# Shaping a nanobody against a DUF6265 family protein

A tryptophan sits in a strand near the end of the target's chain, on a surface of strands and loops rich in serines and charged side chains. The target is a DUF6265 family protein from Alphaproteobacteria, possibly a single domain of it.

Target sequence: MPRPRLLAYAAIAFLACPSAHAGDFDWLTGHWRSEQGSKVSEEMWTNGEGGVYFAVNRSLKDGKTGNFEFIRITTGPDAAYIAQPGGGTPVAFPLVEHSASSAVFLKPDHDYPQKISYVRDGNRLTATISKADGADATSWAWTLVEE

Starting nanobody: QVQLVESGGGLVQAGGSLRLSCAASGNIRHIYDMGWYRQTPGSQRELVATIFISKHWGAGNTNYVDSVKGRFTISGDNAKNTVYLQMSSLKPEDTAVYYCNLDHYGFLEDSDEDYWGQGTQVTVSS

Backbone model:
């Protein structure tokens, strides 16, 4: 009795974690800023020298620091986005896909967010957090600061 | 849309205490700031205290203007979307209209999601 052969072999890739190489997130590097009246939102990213990209996210209102977050992206076989809201306990979101201008990180067992994505288009950077299925999404958009 | 309802203002003698409350309702996101500002006639609205709020991380970082440090405490109940300002050792200089503020950050556009209450009067008599 021949079995359906095509469907049985499509499952091999379920457990693969994407790898990332040094330089794969160089498109994030820079000072990203948005201003609205007295409110400022920023993300500042290092280059990936040494295999890790470091960043700070911060807000200002009326010249005073609001919230902040320390961030890093690690490369290699266990590439992840590691968030420390308010400088607190790290939460790691494994990389699930990336391109020359985008990245998606997923931790489905986290309460919220479960998904973090970045997309660069020219001098515009957009970050989105959501549930794993995209529900309850919140986004930020920044412009690259010229030096 | 977000609505903010302040309560707890009133008249108090110098050295006394008040507790302000601000309850937020409506389409409140998972991550936001809340705070208290105050204004006297002829002056700009000034920051009093802020608190970062996450429905997941809980209440976080606080900031205070120097003139209230050690006397005022901001706190939050993230399950109720409510913040409190505990005001102690009140001085006549604390007399003002106190406004609650809620800010959502994280927009695709340059839009401002900044919400304000109607204000509550605090009067400190000598």
């Amino acid at each position: 009795m021949p079995r359906p052969r095509l469907l049985a072999y499509a499952a091999i890739a379920f457990l693969a974690c994407p790898s990332a190489h040094a330089g794969d997130f160089d498109w994030l590097t820079g000072h990203w800023r948005s201003e609205q009246g007295s409110k400022v939102s920023e993300e500042m990213w290092t280059n990936g020298e040494g295999g890790v990209y470091f960043a700070v996210n911060r807000s200002l209102k009326d010249g005073k620091t609001g919230n902040f977050e320390f961030i890093r992206i690690t490369t290699g076989p266990d590439a992840a986005y590691i968030a420390q809201p308010g400088g607190g306990t790290p939460v790691a979101f494994p990389l699930v896909e990336h391109s020359a201008s985008s990245a998606v990180f997923l931790k489905p067992d986290h309460d919220y967010p479960q998904k973090i994505s970045y997309v660069r288009d020219g001098n515009r950077l957009t970050a989105t957090i959501s549930k794993a299925d995209g529900a309850d999404a919140t986004s930020w958009a920044w412009t690259l600061v010229e030096e | 849309q977000v609505q903010l309802v302040e309560s707890g203002g009133g008249l108090v003698q110098a050295g006394g205490s008040l507790r302000l409350s601000c309850a937020a309702s409506g389409n409140i996101r998972h991550i936001y700031d809340m705070g208290w500002y105050r204004q006297t006639p002829g002056s700009q609205r000034e920051l009093v205290a802020t608190i970062f709020i996450s429905k997941h991380w809980g209440a976080g970082n606080t900031n205070y203007v120097d003139s209230v440090k050690g006397r005022f405490t901001i706190s939050g109940d993230n399950a109720k979307n409510t913040v409190y300002l505990q005001m102690s050792s009140l001085k006549p200089e604390d007399t003002a209209v106190y406004y609650c503020n809620l800010d959502h950050y994280g927009f695709l556009e340059d839009s401002d999601e900044d919400y304000w209450g109607q204000g509550t009067q605090v009067t400190v008599s000598s």

Every structure and binding effect described here is computed, not measured. A script chooses the swaps, all in the binder, and each round is built on and compared with the best design so far. Numbering runs sequentially along each chain, not by an antibody scheme.

## CDR1 and CDR3

Round 1 changes histidine 30 to glycine, asparagine 101 to serine, aspartate 103 to proline and aspartate 114 to serine, and ranks lower. Neither the start nor this variant docks convincingly, so contacts cannot explain the difference.

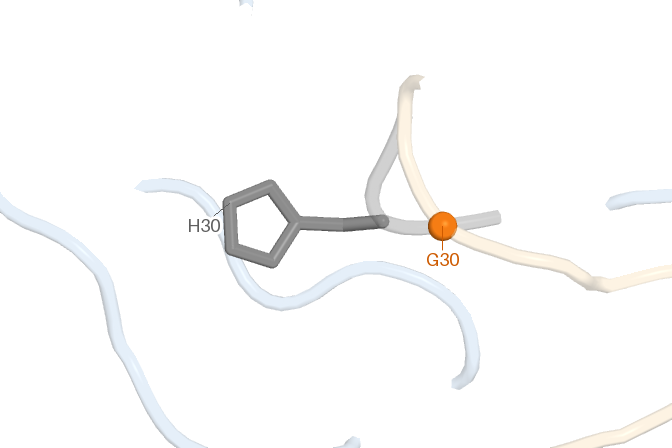
Histidine 30 to glycine, with the old binder laid onto the new pose and no target residue near enough to draw; close-ups show old side chains gray, new ones orange and target residues blue. Throughout, dashed lines are the polar contacts of just the one model drawn; the text counts only contacts that most of the models share.

Round 2 tries aspartate 33 to glycine and aspartate 103 to asparagine, a pair the calculation disfavors. Both remove negative charge, but again there is no reliable pose to interpret.

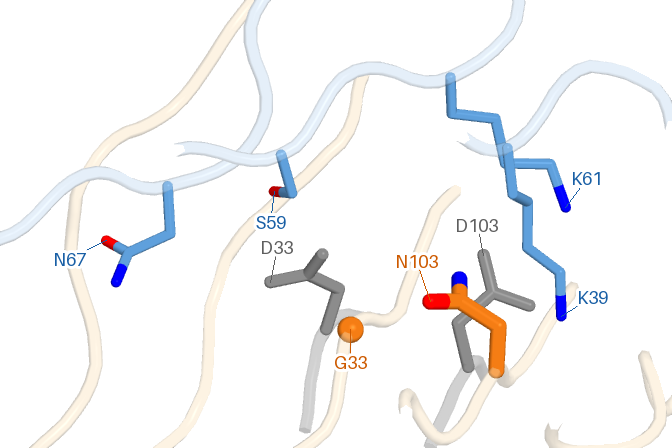
Aspartate 33 to glycine and aspartate 103 to asparagine, with target Lys39, Ser59, Lys61 and Asn67.

Round 3 swaps tyrosine 105 to methionine and glycine 106 to asparagine, and the modelled interface improves. A credible pose emerges. Met105 lies against target Lys39 and makes a backbone hydrogen bond to target Trp140, while Asn106 grazes target Gln36, Thr138 and Ser139. Flexible methionine may suit the lysine's hydrocarbon stem, and replacing glycine may steady the loop. Both swaps carry forward.

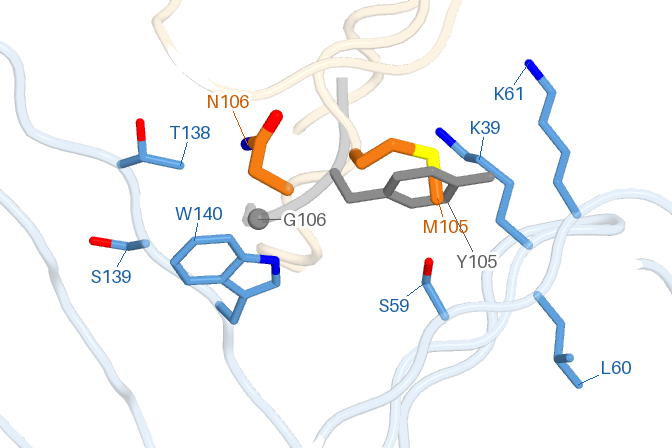
Tyrosine 105 to methionine and glycine 106 to asparagine, with target Lys39, Lys61, Ser139 and Trp140.

## The loops around target Pro85, Tyr112 and Ser41

Round 4, aspartate 33 to alanine with tryptophan 57 to threonine, is expected to hurt. Asp33 forms a salt bridge with target Lys61, and Trp57 rests on target Pro85 while hydrogen bonding to the backbone of target Tyr112. The variant has no dependable pose, perhaps because threonine cannot cover a proline as a broad ring does.

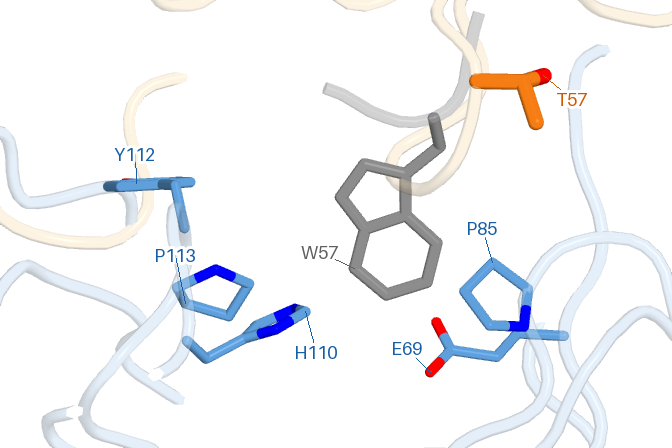
Tryptophan 57 to threonine, with the variant laid onto the earlier pose, near target Pro85, Tyr112 and Pro113.

Round 5 brings isoleucine 31 to glutamine, phenylalanine 107 to histidine, leucine 108 to proline and aspartate 112 to glutamate, and is predicted to be very damaging. Docking becomes uncertain. Ile31 and Asp112 offer little contact to lose, but Phe107 lies across target Ser34, Gln36, Lys39, Val40 and Ser41 and pairs backbones with target Ala141. Leu108 touches target Ser139. A more polar ring and a neighboring proline could each disturb this stretch.

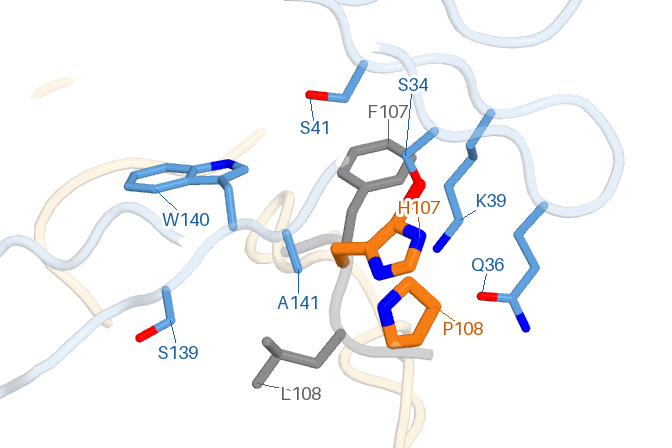
Phenylalanine 107 to histidine and leucine 108 to proline, with target Gln36, Lys39, Ser41 and Ala141.

Round 6 changes histidine 30 to leucine and phenylalanine 107 to tryptophan; the result ranks lower and cannot be placed reliably. His30 contacts target Tyr112 and hydrogen bonds to target Asp136, a bond leucine's side chain cannot make. Tryptophan may also be too bulky for the space Phe107 fills.

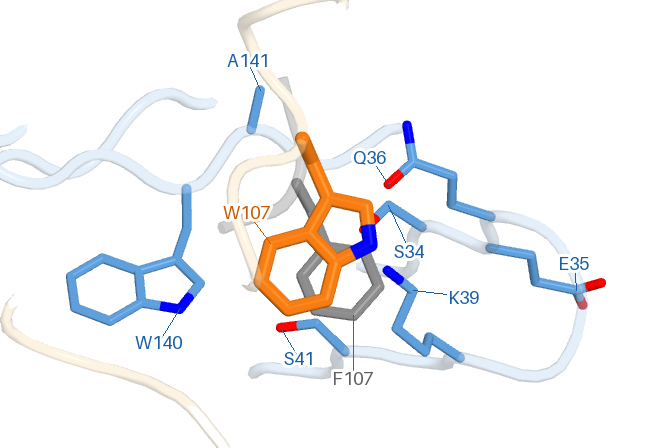
Phenylalanine 107 to tryptophan, with target Ser34, Gln36, Lys39 and Ser41.

## CDR2 and its neighbors

Round 7 combines aspartate 33 to alanine, phenylalanine 52 to tryptophan, histidine 56 to tyrosine and aspartate 112 to alanine, and is predicted to be advantageous. Trp52 keeps the contacts with target Gly66 and Asn67 and adds target Ser59. Position 56 leaves target Asp111 and Tyr112 for target Pro85, Pro113 and Glu69, hydrogen bonding to the glutamate. In the framework, binder Leu47 meets target Lys64 and binder Asn61 bonds to the backbone of target Gly66.

The larger rings plausibly outweigh the loss of the bonds from binder Asp33 and Asn101 to target Lys61. Position 112 still has no lasting contact. All four swaps are kept, which suggests that Trp57 was the costlier loss in round 4.

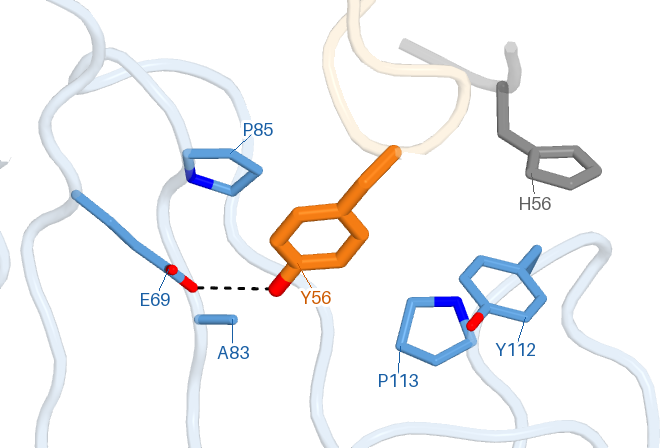
Histidine 56 to tyrosine, with the old binder laid onto the new pose, near target Glu69, Pro85, Tyr112 and Pro113.

Round 8 tests arginine 29 to isoleucine, alanine 33 to glutamine, tyrosine 56 to glutamate and phenylalanine 107 to leucine, and the modelled interface deteriorates sharply. No trustworthy pose remains. Arg29 and Ala33 only brush the target, so the two lost rings are likelier causes, and Glu56 would also put a negative charge near target Glu69.

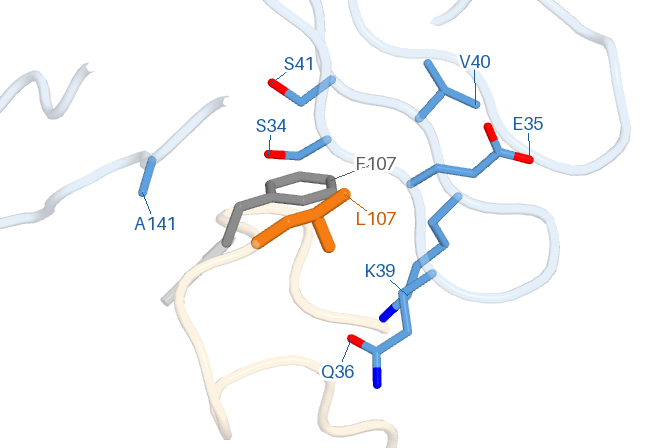
Phenylalanine 107 to leucine, with target Ser34, Gln36, Lys39 and Ser41.

Round 9 pairs tyrosine 56 to glutamate with phenylalanine 107 to isoleucine, and is disfavored. Glu56 gives up target Glu69, Pro85 and Pro113, touching only target Tyr112. Ile107 retains just target Ser41 from phenylalanine's broad footprint, suggesting that hydrophobicity without a flat ring is insufficient. A new contact between binder Leu108 and target Trp140 does not compensate.

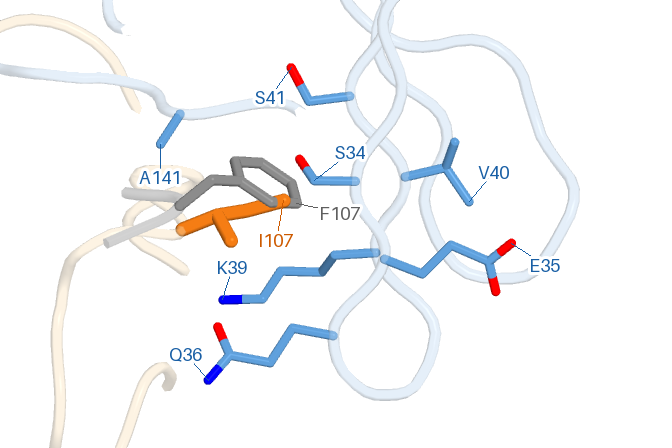
Phenylalanine 107 to isoleucine, with target Ser34, Gln36, Lys39 and Ser41.

## The strands bearing target Gln36, Lys61 and Trp140

Round 10 swaps arginine 29 to lysine, serine 54 to asparagine and serine 111 to asparagine, and ranks far higher. Lys29 settles against target Thr138, which arginine only skims. Position 54 trades a faint contact with target Asn67 for one with target Pro85. Asn111 hydrogen bonds to target Gln36, where the shorter serine holds nothing steadily.

Elsewhere, binder Asn101 regains its bond to target Lys61, binder Asp103 nestles against that lysine, and binder Asn106 pairs backbones with target Ala141, although Phe107 leaves target Trp140. The gain may reflect a better seated CDR3 more than any one side chain. This becomes the best design so far.

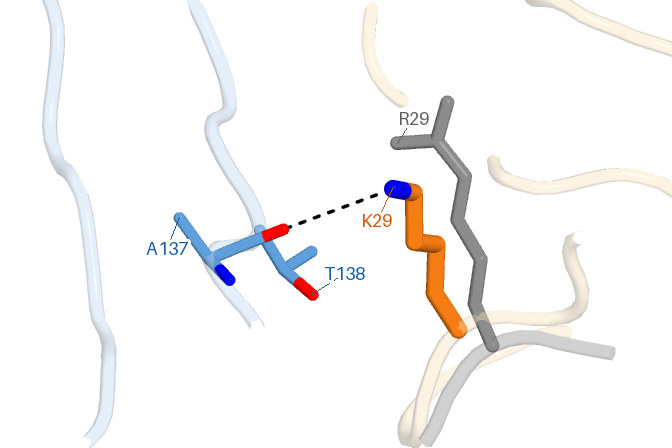
Arginine 29 to lysine, with target Ala137 and Thr138.

Round 11 makes aspartate 103 to glutamate, leucine 108 to tryptophan and alanine 112 to glutamine, and is expected to hurt badly. Asp103 forms salt bridges to both target Lys39 and Lys61, whereas Glu103 bridges only Lys61. Leu108 fits against target Ser139 and Trp140, but tryptophan scarcely reaches the serine. Gln112 touches target Gln36 and Lys39 without alanine's backbone bond to Gln36. The binder shifts, losing its contacts with target Thr138 and Asp62, which suggests little room for larger residues here.

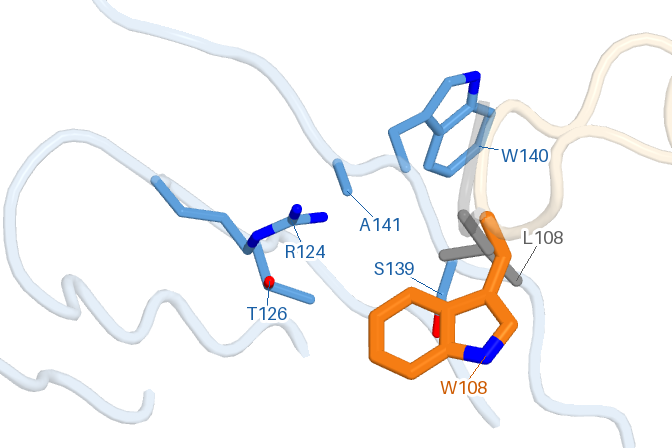
Leucine 108 to tryptophan, with target Arg124, Ser139, Trp140 and Ala141.

Round 12 introduces tyrosine 56 to tryptophan, asparagine 101 to threonine, phenylalanine 107 to serine and leucine 108 to arginine, and is strongly disfavored. The pose becomes unreliable. At stake are Tyr56's contacts, now with target Tyr112 and Pro113, Asn101's bond to target Lys61, and the packing of Phe107 and Leu108. Exchanging that nonpolar pair for polar residues is a plausible cause.

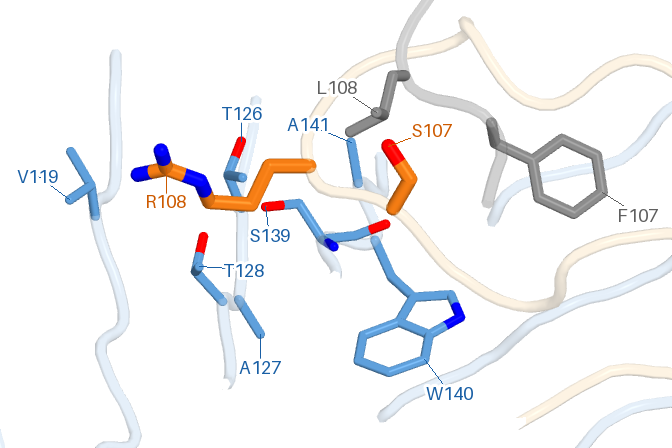
Phenylalanine 107 to serine and leucine 108 to arginine, with the variant laid onto the earlier pose, near target Thr126, Ser139, Trp140 and Ala141.

Round 13, phenylalanine 107 to leucine, aspartate 110 to isoleucine and asparagine 111 to leucine, ranks much lower. Leu107 reaches only target Lys39 and Ser41 and lacks the backbone bond Phe107 makes to target Arg124. The other new side chains cannot replace Asp110's salt bridge to that arginine or Asn111's bond to target Gln36. Contacts with target Thr138, Trp140 and Asp62 also slip. This edge appears to need polar partners.

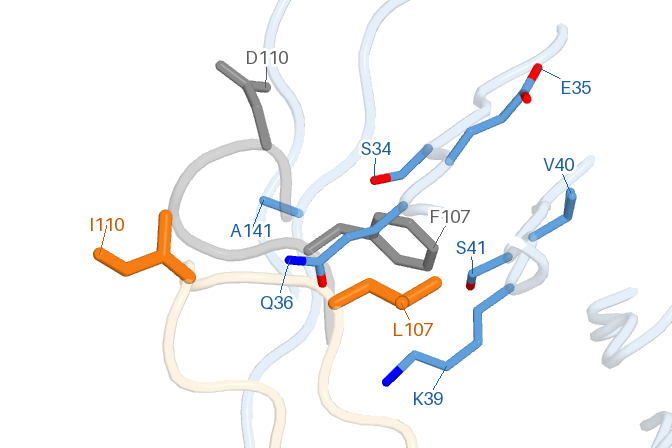
Phenylalanine 107 to leucine and aspartate 110 to isoleucine, with target Ser34, Gln36, Lys39 and Ser41.

Round 14 changes histidine 30 to asparagine, tryptophan 52 to asparagine, methionine 105 to isoleucine and alanine 112 to tryptophan, and the modelled interface deteriorates severely. The binder finds no convincing position. The shorter asparagines may miss His30's bond to target Asp136 and Trp52's spread over target Ser59, Lys61, Gly66 and Asn67. Branched Ile105 and bulky Trp112 could crowd target Lys39 and Gln36.

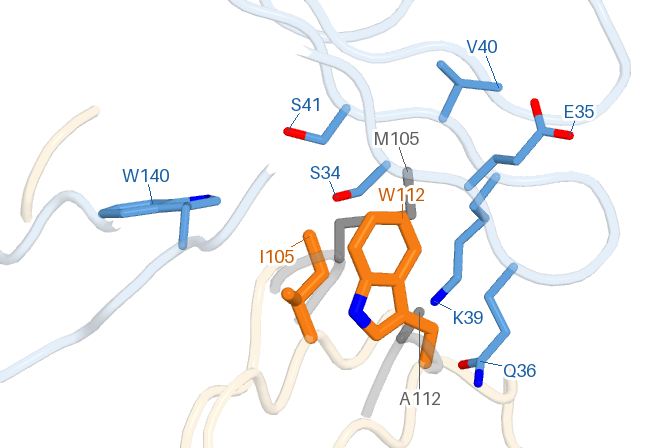
Methionine 105 to isoleucine and alanine 112 to tryptophan, with target Gln36, Lys39 and Trp140.

## Along CDR3 and across to CDR1

Round 15 shortens asparagine 101 to serine and asparagine 106 to serine, with heavy predicted damage. Ser101 loses the bond to target Lys61, and position 106 exchanges its pairing with target Ala141 for a bond to the backbone of target Ser139. Binder Ile31 leaves target Trp140, binder Asp103 loosens against Lys61, and binder Asp110 loses its salt bridge. Small changes seem able to unsettle the wider network.

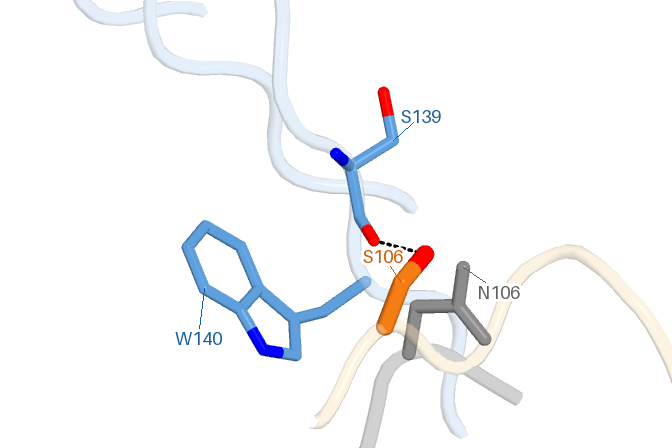
Asparagine 106 to serine, with target Ser139 and Trp140.

Round 16 tries lysine 29 to arginine, isoleucine 31 to phenylalanine, tyrosine 56 to phenylalanine and asparagine 106 to serine, a set predicted to be tolerated, ranking about level. Arg29 and Phe56 make only glancing contact with target Thr138 and Tyr112, respectively, while Phe31 meets target Trp140 as isoleucine does. Ser106 keeps the pairing with target Ala141 this time, pointing to Asn101 as the likelier loss in round 15. The swaps are not adopted.

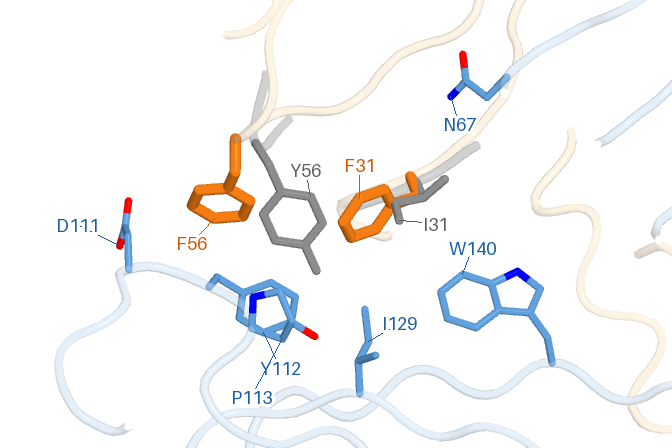
Isoleucine 31 to phenylalanine and tyrosine 56 to phenylalanine, with target Tyr112, Pro113, Ile129 and Trp140.

Round 17 swaps methionine 105 to phenylalanine, asparagine 106 to threonine, leucine 108 to valine and aspartate 110 to glutamate, and ranks lower. Thr106 and Val108 preserve the earlier contacts. Phe105 extends from target Lys39 to Lys61, which gains a bond from binder Tyr37 but loses its packing with binder Asp103. Glu110 loses the salt bridge to target Arg124, suggesting that length matters as well as charge.

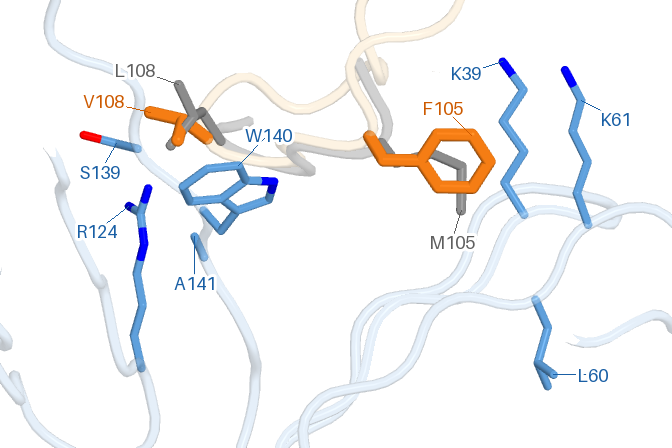
Methionine 105 to phenylalanine and leucine 108 to valine, with target Lys39, Lys61, Ser139 and Trp140.

## The whole interface

The best design overall comes from round 10 and includes the swaps of rounds 3 and 7. It ranks far above the start, with a confidently modelled interface.

Final nanobody: QVQLVESGGGLVQAGGSLRLSCAASGNIKHIYAMGWYRQTPGSQRELVATIWINKYWGAGNTNYVDSVKGRFTISGDNAKNTVYLQMSSLKPEDTAVYYCNLDHMNFLEDNAEDYWGQGTQVTVSS

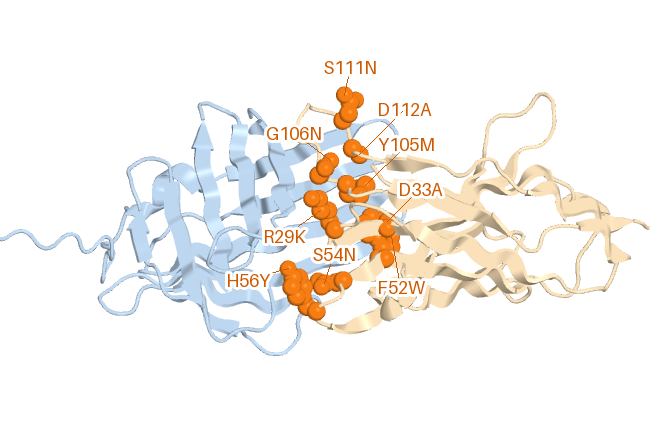
The final complex, with the target pale blue, the binder pale orange and side chains that differ from the start as orange spheres.

Since swaps always come in groups, the preferences at single positions are inferences. The predictions favor a CDR3 that joins close packing with precisely placed polar groups. Binder Phe107 spreads over the target strands around Gln36 and Ser41, and every variant replacing it ranks lower. Beside it, Met105 and Leu108 supply moderately sized nonpolar surfaces for target Lys39 and Trp140. Position 106 seems to contribute mainly its backbone, paired with target Ala141.

The target's basic residues are best matched by short acids: binder Asp103 for Lys39 and Lys61, Asp114 for Lys39, and Asp110 for Arg124. Binder Asn101 and Asn111 add hydrogen bonds to target Lys61 and Gln36, with small Ala112 alongside.

Outside CDR3, the calculation favors aromatic residues at binder positions 52, 56 and 57, covering the target's Gly66, Pro113 and Pro85 regions. It also favors binder His30 against target Asp136 and a hydrophobic residue at binder 31 against target Trp140, while the framework holds the target's turn from Asp62 to Gly66. The changes to avoid, on these predictions, are removing those rings, lengthening the CDR3 aspartates, shortening Asn101, making positions 110 and 111 nonpolar, and placing tryptophan at 107, 108 or 112.